A leucine near the start of a short helix marks this site on a clostridial transposase IS200-like domain-containing protein. Acidic residues precede it, and a patch of tyrosine and phenylalanine side chains lies alongside. The minibinder covers this surface with two helices joined by a loop. Every structure and every effect on binding described here is predicted, not measured.

Target sequence: MARKKRVWYPGAVYHIVSRGNRKCHLFQDRRDYSFYLDILRKVKDNCGFSLLSYCLMTNHIHLQIKTEEVEIWKLMHRINLFYAKYFNYKYDLVGHLFQGRYFSKLIEDNLYNLGVSRYIHLNPVTASIVSRAELYSKSSYTVYLGIKENSLVNEKIILSYFDNNRYLYRKYVELEEINKKLDRDIKLECEL

Starting binder sequence: MSEEKKRLKRALDRAIDDIAEVRRTQKGPRTREERREDHRQTKRLVRLLLAAILALEDYDRRNQ

In silico complex, binder last:
């Protein structure tokens, strides 16, 4: 639980990690991925939020969410509940799909916010699933690069720090020799 | 490693360290005016970091 008063305000940005129980993947086929994105769209339409970045890994999910009028815990409750019901029904499962409480970190500074977007988009590379981040279709990175369009993702907030230059954002994300230094705190915090 | 590459790596390390220091000053509730200043400061630090990154990449390309 929060060590101090819960601090939320409209516009607060969060790094969210939802993890599956070790015995069960969160996504087993292409339709599972698309259904999770449809849930995000449904909750965004009903409650309001901006999705800055995402990455859907087989056993965990990274989201970077800017809240509007609805608190993050209400958003995440709906998202995880809808997806767990779909998944358990489809695969004839019982019990909890998601591991315990999801990770939630309020992002309080702009530089950390940029680092979170880089960390999320590099996750498939650091997990050795792909050799280059643009090869992973289950993340928002290809939207940032301008390769694909997806109205669910608002890449403009992060790109504004790069003068809306997608090439500069790419350089910021893909420089290997410094990524460990810049992302170390983020990794340590969300992998507890 | 050449002295030029060592200097470029030190500039990169300094840019990273500057980012860490500035992050501490941007935390907490911010007025609209403070958010605008934070935005400009963040862009400046990102530009310095990118300049250091690109200089190292250019050095490596020239010395292949």

That leucine is the target's L111, and the aromatic patch is Y161, F162 and Y172. The binder has 64 residues, so any higher number belongs to the target. Each candidate is made from, and compared with, the parent sequence, meaning the best design so far.

We begin with L45K in the binder's second helix, where the leucine only grazes target L111. The candidate ranks about level with the parent sequence, which stays. The lysine finds no lasting partner, suggesting that this position contributes little to the interface.

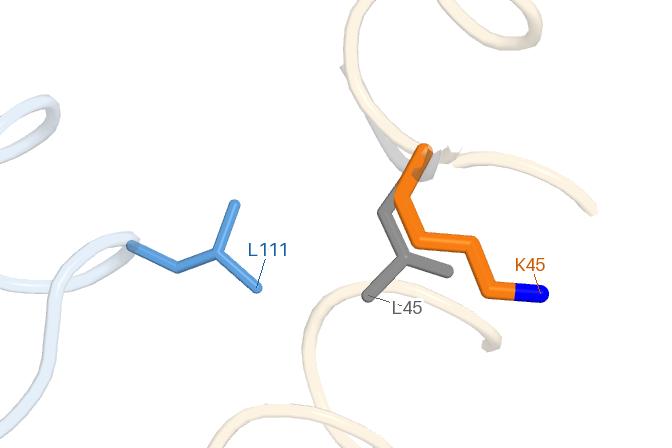
L45K beside target L111, with the old side chain in gray, the new one in orange and the target in blue. Throughout, dashed lines are the polar contacts of just the one model drawn; the description keeps to bonds found in a majority of the models.

Next come K27V and L50F. In the binder's loop, K27 brushes target E108 and D109, while L50 on the second helix rests against F162, L168 and Y172. Predicted affinity decreases. F50 keeps F162 and L168 but loses Y172, and V27 only skims E108. The ring may fit less well than leucine, or the acidic patch may miss the lysine's charge.

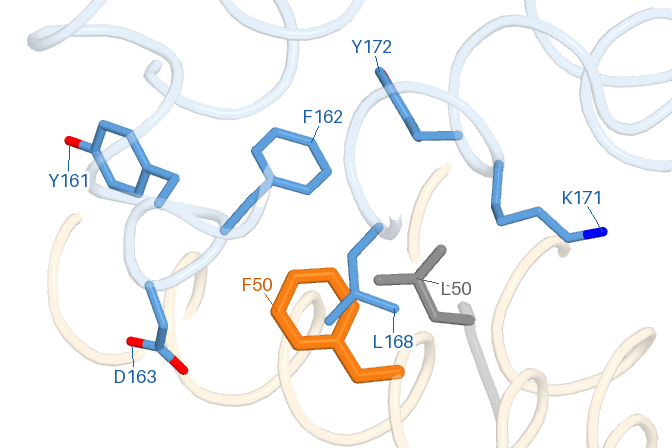
L50F among target F162, L168 and Y172.

R23Y and T42I alter both helices. Binder R23 lies against target D109, L111 and Y112 and forms a salt bridge with D109; T42 sits among N110, L111 and Y161. This candidate scores far below the parent sequence. The binder can no longer be placed reliably, so there are no new contacts to interpret and neither change can be singled out.

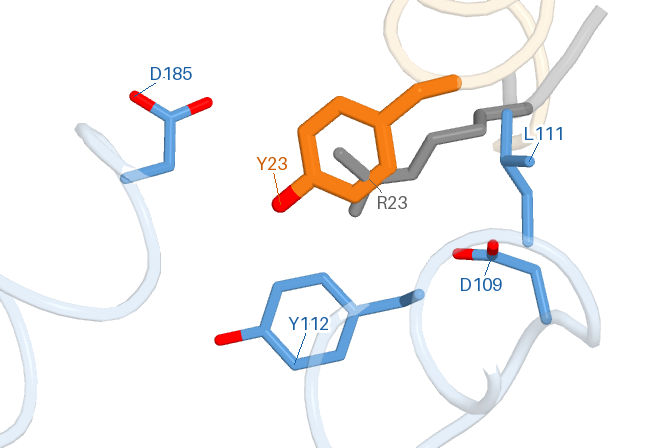
R23Y with target D109, L111, Y112 and D185.

V46I and L48T both fall on the second helix, where V46 touches target F162 and L48 has no regular partner. The pair ranks better and is carried forward. I46 reaches L114 as well as F162, while T48 stays off the target. The extra methyl group plausibly fills hydrophobic space, though it is not tested alone. Elsewhere, binder R23 leaves D109 for D185 and the backbone of L182.

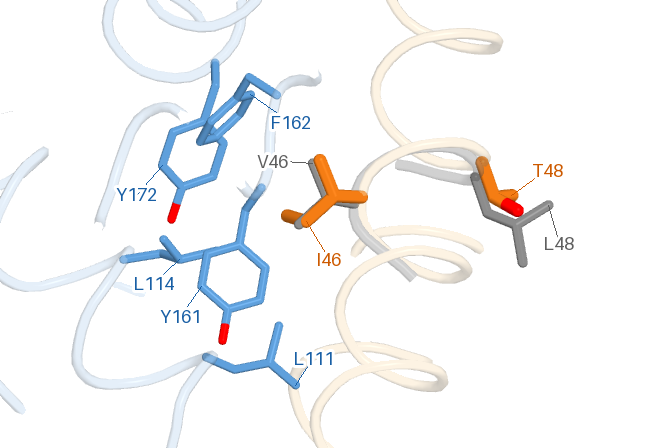
V46I and L48T, shown with target L111, L114, F162 and Y172.

Now take R23K with T42Y. The arginine currently pairs with target D185, and the threonine still contacts N110, L111 and Y161. Predicted affinity decreases sharply. Lysine preserves the packing and the hydrogen bond to the L182 backbone, but not the salt bridge, and Y42 loses Y161. Shorter reach at 23 and excess bulk at 42 are both reasonable suspects.

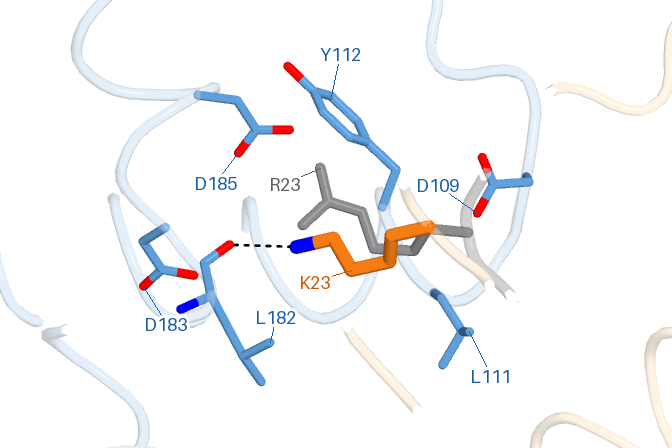
R23K near target L111, Y112, L182 and D185.

K43R changes a second-helix lysine that lies along target Y161 and forms a salt bridge with D163. The ranking hardly moves, and the lysine is retained. Arginine makes the same contacts, so either long, positive side chain seems to serve.

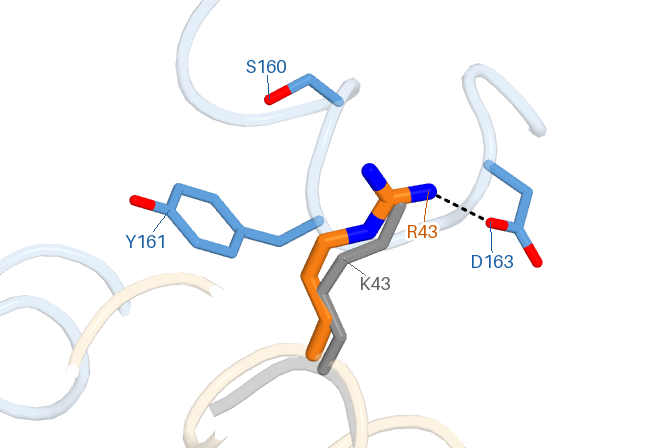
K43R beside target Y161 and D163.

Another candidate combines I16Q and R47K. On the first helix, I16 meets target E177, I178, K181 and L182; on the second, R47 pairs with D163. It scores above the parent sequence, and both changes are kept. Q16 hydrogen-bonds to the backbone of E177 and I178, K47 preserves the salt bridge, and binder R23 returns to D109. An amide may suit this accessible backbone better than a hydrocarbon does, but its effect cannot be separated from that of R47K.

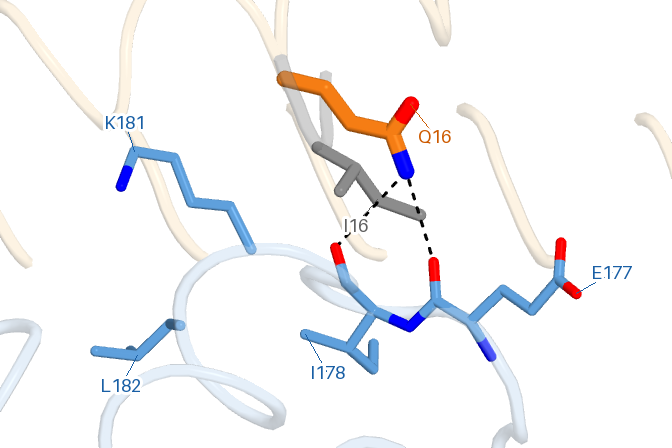
I16Q with target E177, I178, K181 and L182.

T42Q and K43H replace neighbors that both touch target Y161. T42 also contacts L111 and hydrogen-bonds to N110, and K43 pairs with D163. The result ranks worse. The binder shifts, with Q42 bonding to N110 but leaving Y161, and H43 holding no persistent contact. Letting go of Y161 and D163 probably costs more than the new position returns.

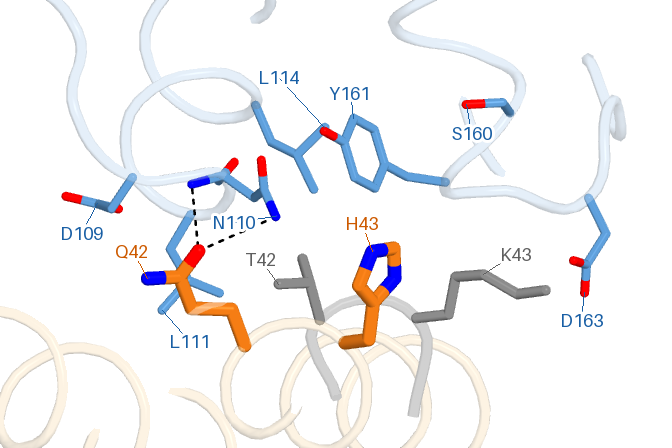
T42Q and K43H with target N110, L111, Y161 and D163.

With R23M and I46A, the residues replaced are the arginine paired with target D109 and the isoleucine seated among L111, L114, F162 and Y172. There is a large decrease in predicted affinity. Methionine retains the arginine's packing but cannot form a salt bridge, and alanine scarcely reaches L114 and F162. The missing charge, the vacated hydrophobic space or both could be responsible.

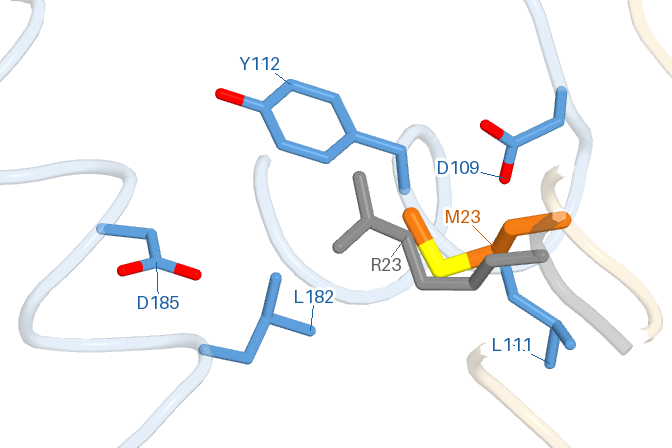
R23M beside target D109, L111 and Y112.

K47H changes a binder lysine whose contact is a salt bridge to target D163. The candidate scores about the same, so K47 remains. Histidine hydrogen-bonds to D163 and leans on F162, apparently an even trade.

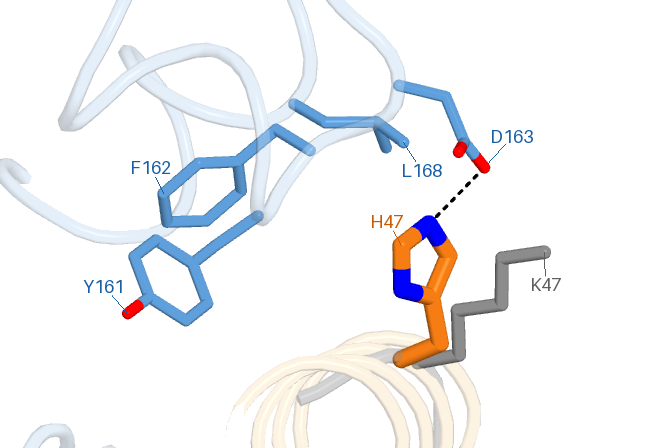
K47H near target F162 and D163.

I19L comes together with Q26R. I19 on the first helix touches target L111 and N179, while Q26 in the loop lies against D109 and N110 and bonds to the N110 backbone. This combination scores below the parent sequence. L19 keeps only L111. R26 gains a salt bridge to D109 and still bonds to N110, though no longer to its backbone, while binder R23 loses its packing against D109 and L111. The new arginine may disturb the existing one, or leucine's different branching may fit less well.

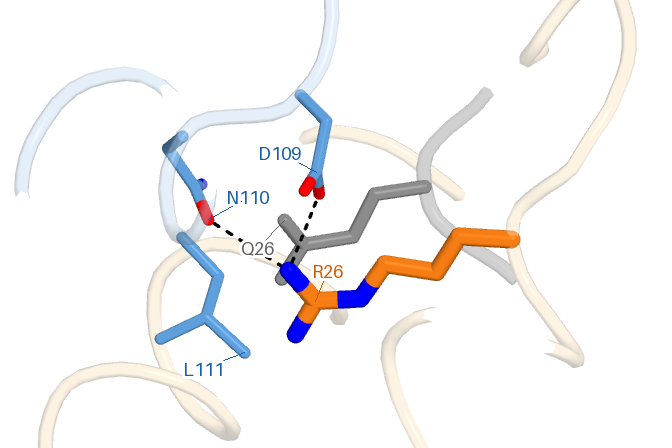
Q26R with target D109, N110 and L111.

Q26F and K27L put hydrophobic side chains in the loop, replacing that same glutamine and the lysine near target E108 and D109. Predicted affinity decreases. F26 lies against E108 and D109 without the bond to N110, and L27 makes no sustained contact. The likely lesson is that this acidic surface offers little to nonpolar replacements at these positions.

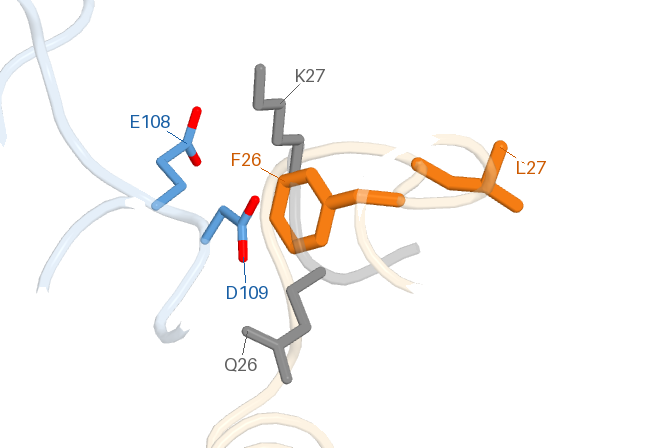
Q26F and K27L near target E108 and D109, with the old binder laid onto the new pose.

H39W and K47Y bring large aromatic rings to the second helix. H39 touches target S160 and Y161 and hydrogen-bonds to S160, and K47 pairs with D163. Predicted affinity is essentially unchanged, and neither change is adopted. Tryptophan reproduces the histidine's contacts, while tyrosine bonds to D163 and the F162 backbone and rests against F162 and L168. There seems to be room for rings here, with no net benefit.

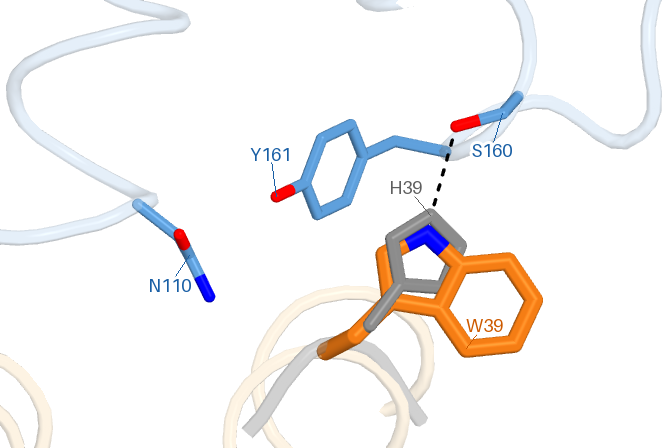
H39W beside target S160 and Y161.

Toward the end of the second helix, E57Y replaces a glutamate in only glancing contact with target K171 and L175. It ranks alongside the parent sequence, which is kept. The tyrosine meets L175 and E177 and hydrogen-bonds to E177, so added contacts at this edge need not improve the ranking.

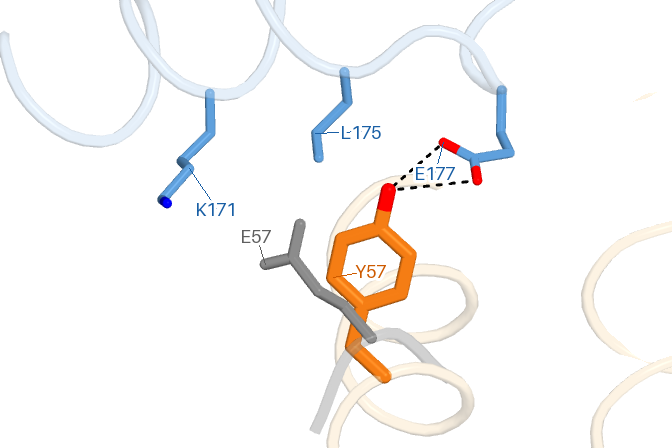
E57Y with target K171, L175 and E177.

G28P changes a loop glycine that just reaches target E108. Predicted affinity increases, and the proline joins the parent sequence. It sits against E108, and the binder shifts: L12 and Q16 meet target L175, D17 lies against K181, and R23 exchanges D109 for D185. Proline restricts the backbone and may hold the loop in a favorable shape, so the gain need not come from its own contact alone.

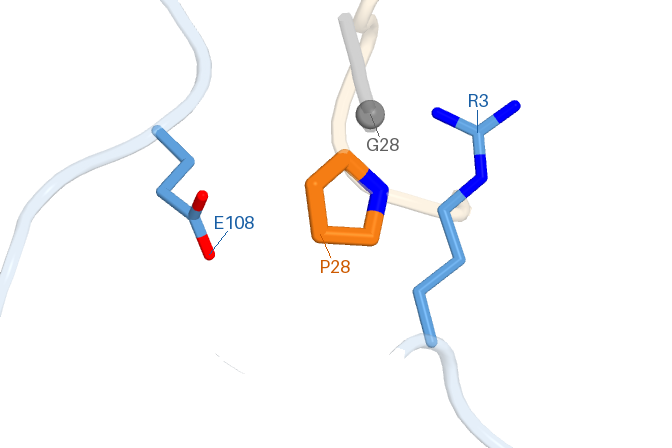
G28P near the target's R3 and E108.

E34D shortens a second-helix glutamate that has no stable contact with the target. The candidate ranks worse. Aspartate has none either, and the contacts do not explain the result.

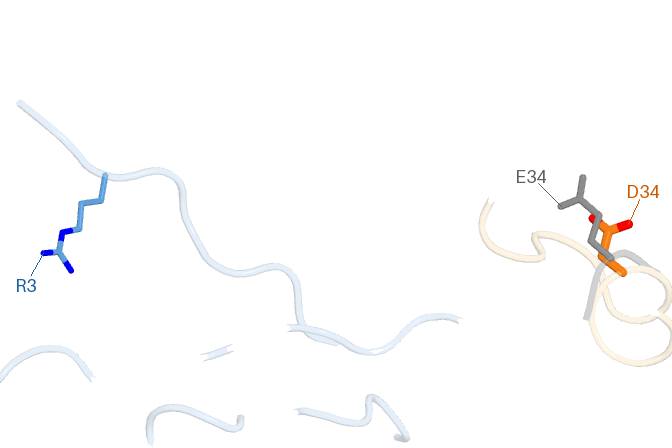
E34D shown with the target's R3.

H39D and T42S change the histidine now hydrogen-bonded to target Y161 and the threonine that touches N110, L111, L114 and Y161 while bonding to the L111 backbone. Together they score below the parent sequence. D39 bonds to N110 and Y161 but loses the packing against Y161, and S42 keeps only its packing with L111 and Y161. Both smaller side chains probably fit more loosely, though their shares of the loss are unknown.

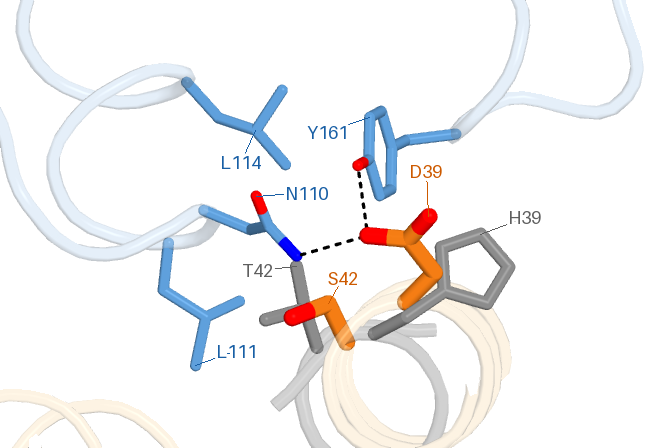
T42S and H39D among target N110, L111, L114 and Y161.

The best design overall carries I16Q, G28P, V46I, R47K and L48T. It ranks far better than the start, and its interface is predicted with confidence.

Final binder sequence: MSEEKKRLKRALDRAQDDIAEVRRTQKPPRTREERREDHRQTKRLIKTLLAAILALEDYDRRNQ

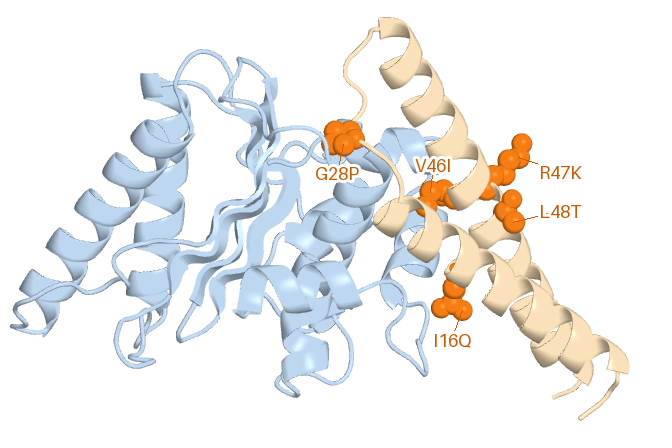
The final complex, with the target in pale blue, the binder in pale orange and the side chains that differ from the start as orange spheres.

Against this target, the predictions favor a center of medium-sized aliphatic side chains. Binder I19 and V22 cover target L111, I46 reaches L114, F162 and Y172, and L49, L50 and I53 extend the contact across Y172, L168 and L175. Beside them, threonine is preferred at binder position 42, where it both packs and hydrogen-bonds, and arginine at 23, where it lies across L111 and Y112 and reaches an aspartate. Every candidate replacing either ranks worse, although each also carries a second change.

Around that center, the favored binder has proline at 28, glutamines at 16 and 26, a ring at 39 and lysine or arginine at 43, the last two against target Y161. Binder positions 45, 47 and 57 tolerate the alternatives tried. The predictions argue against shortening E34 and, on the evidence of paired changes, against shrinking I46 to alanine, enlarging L50 to phenylalanine, resizing T42, giving up R23, or presenting hydrophobic side chains at 26 and 27 to the target's acidic loop.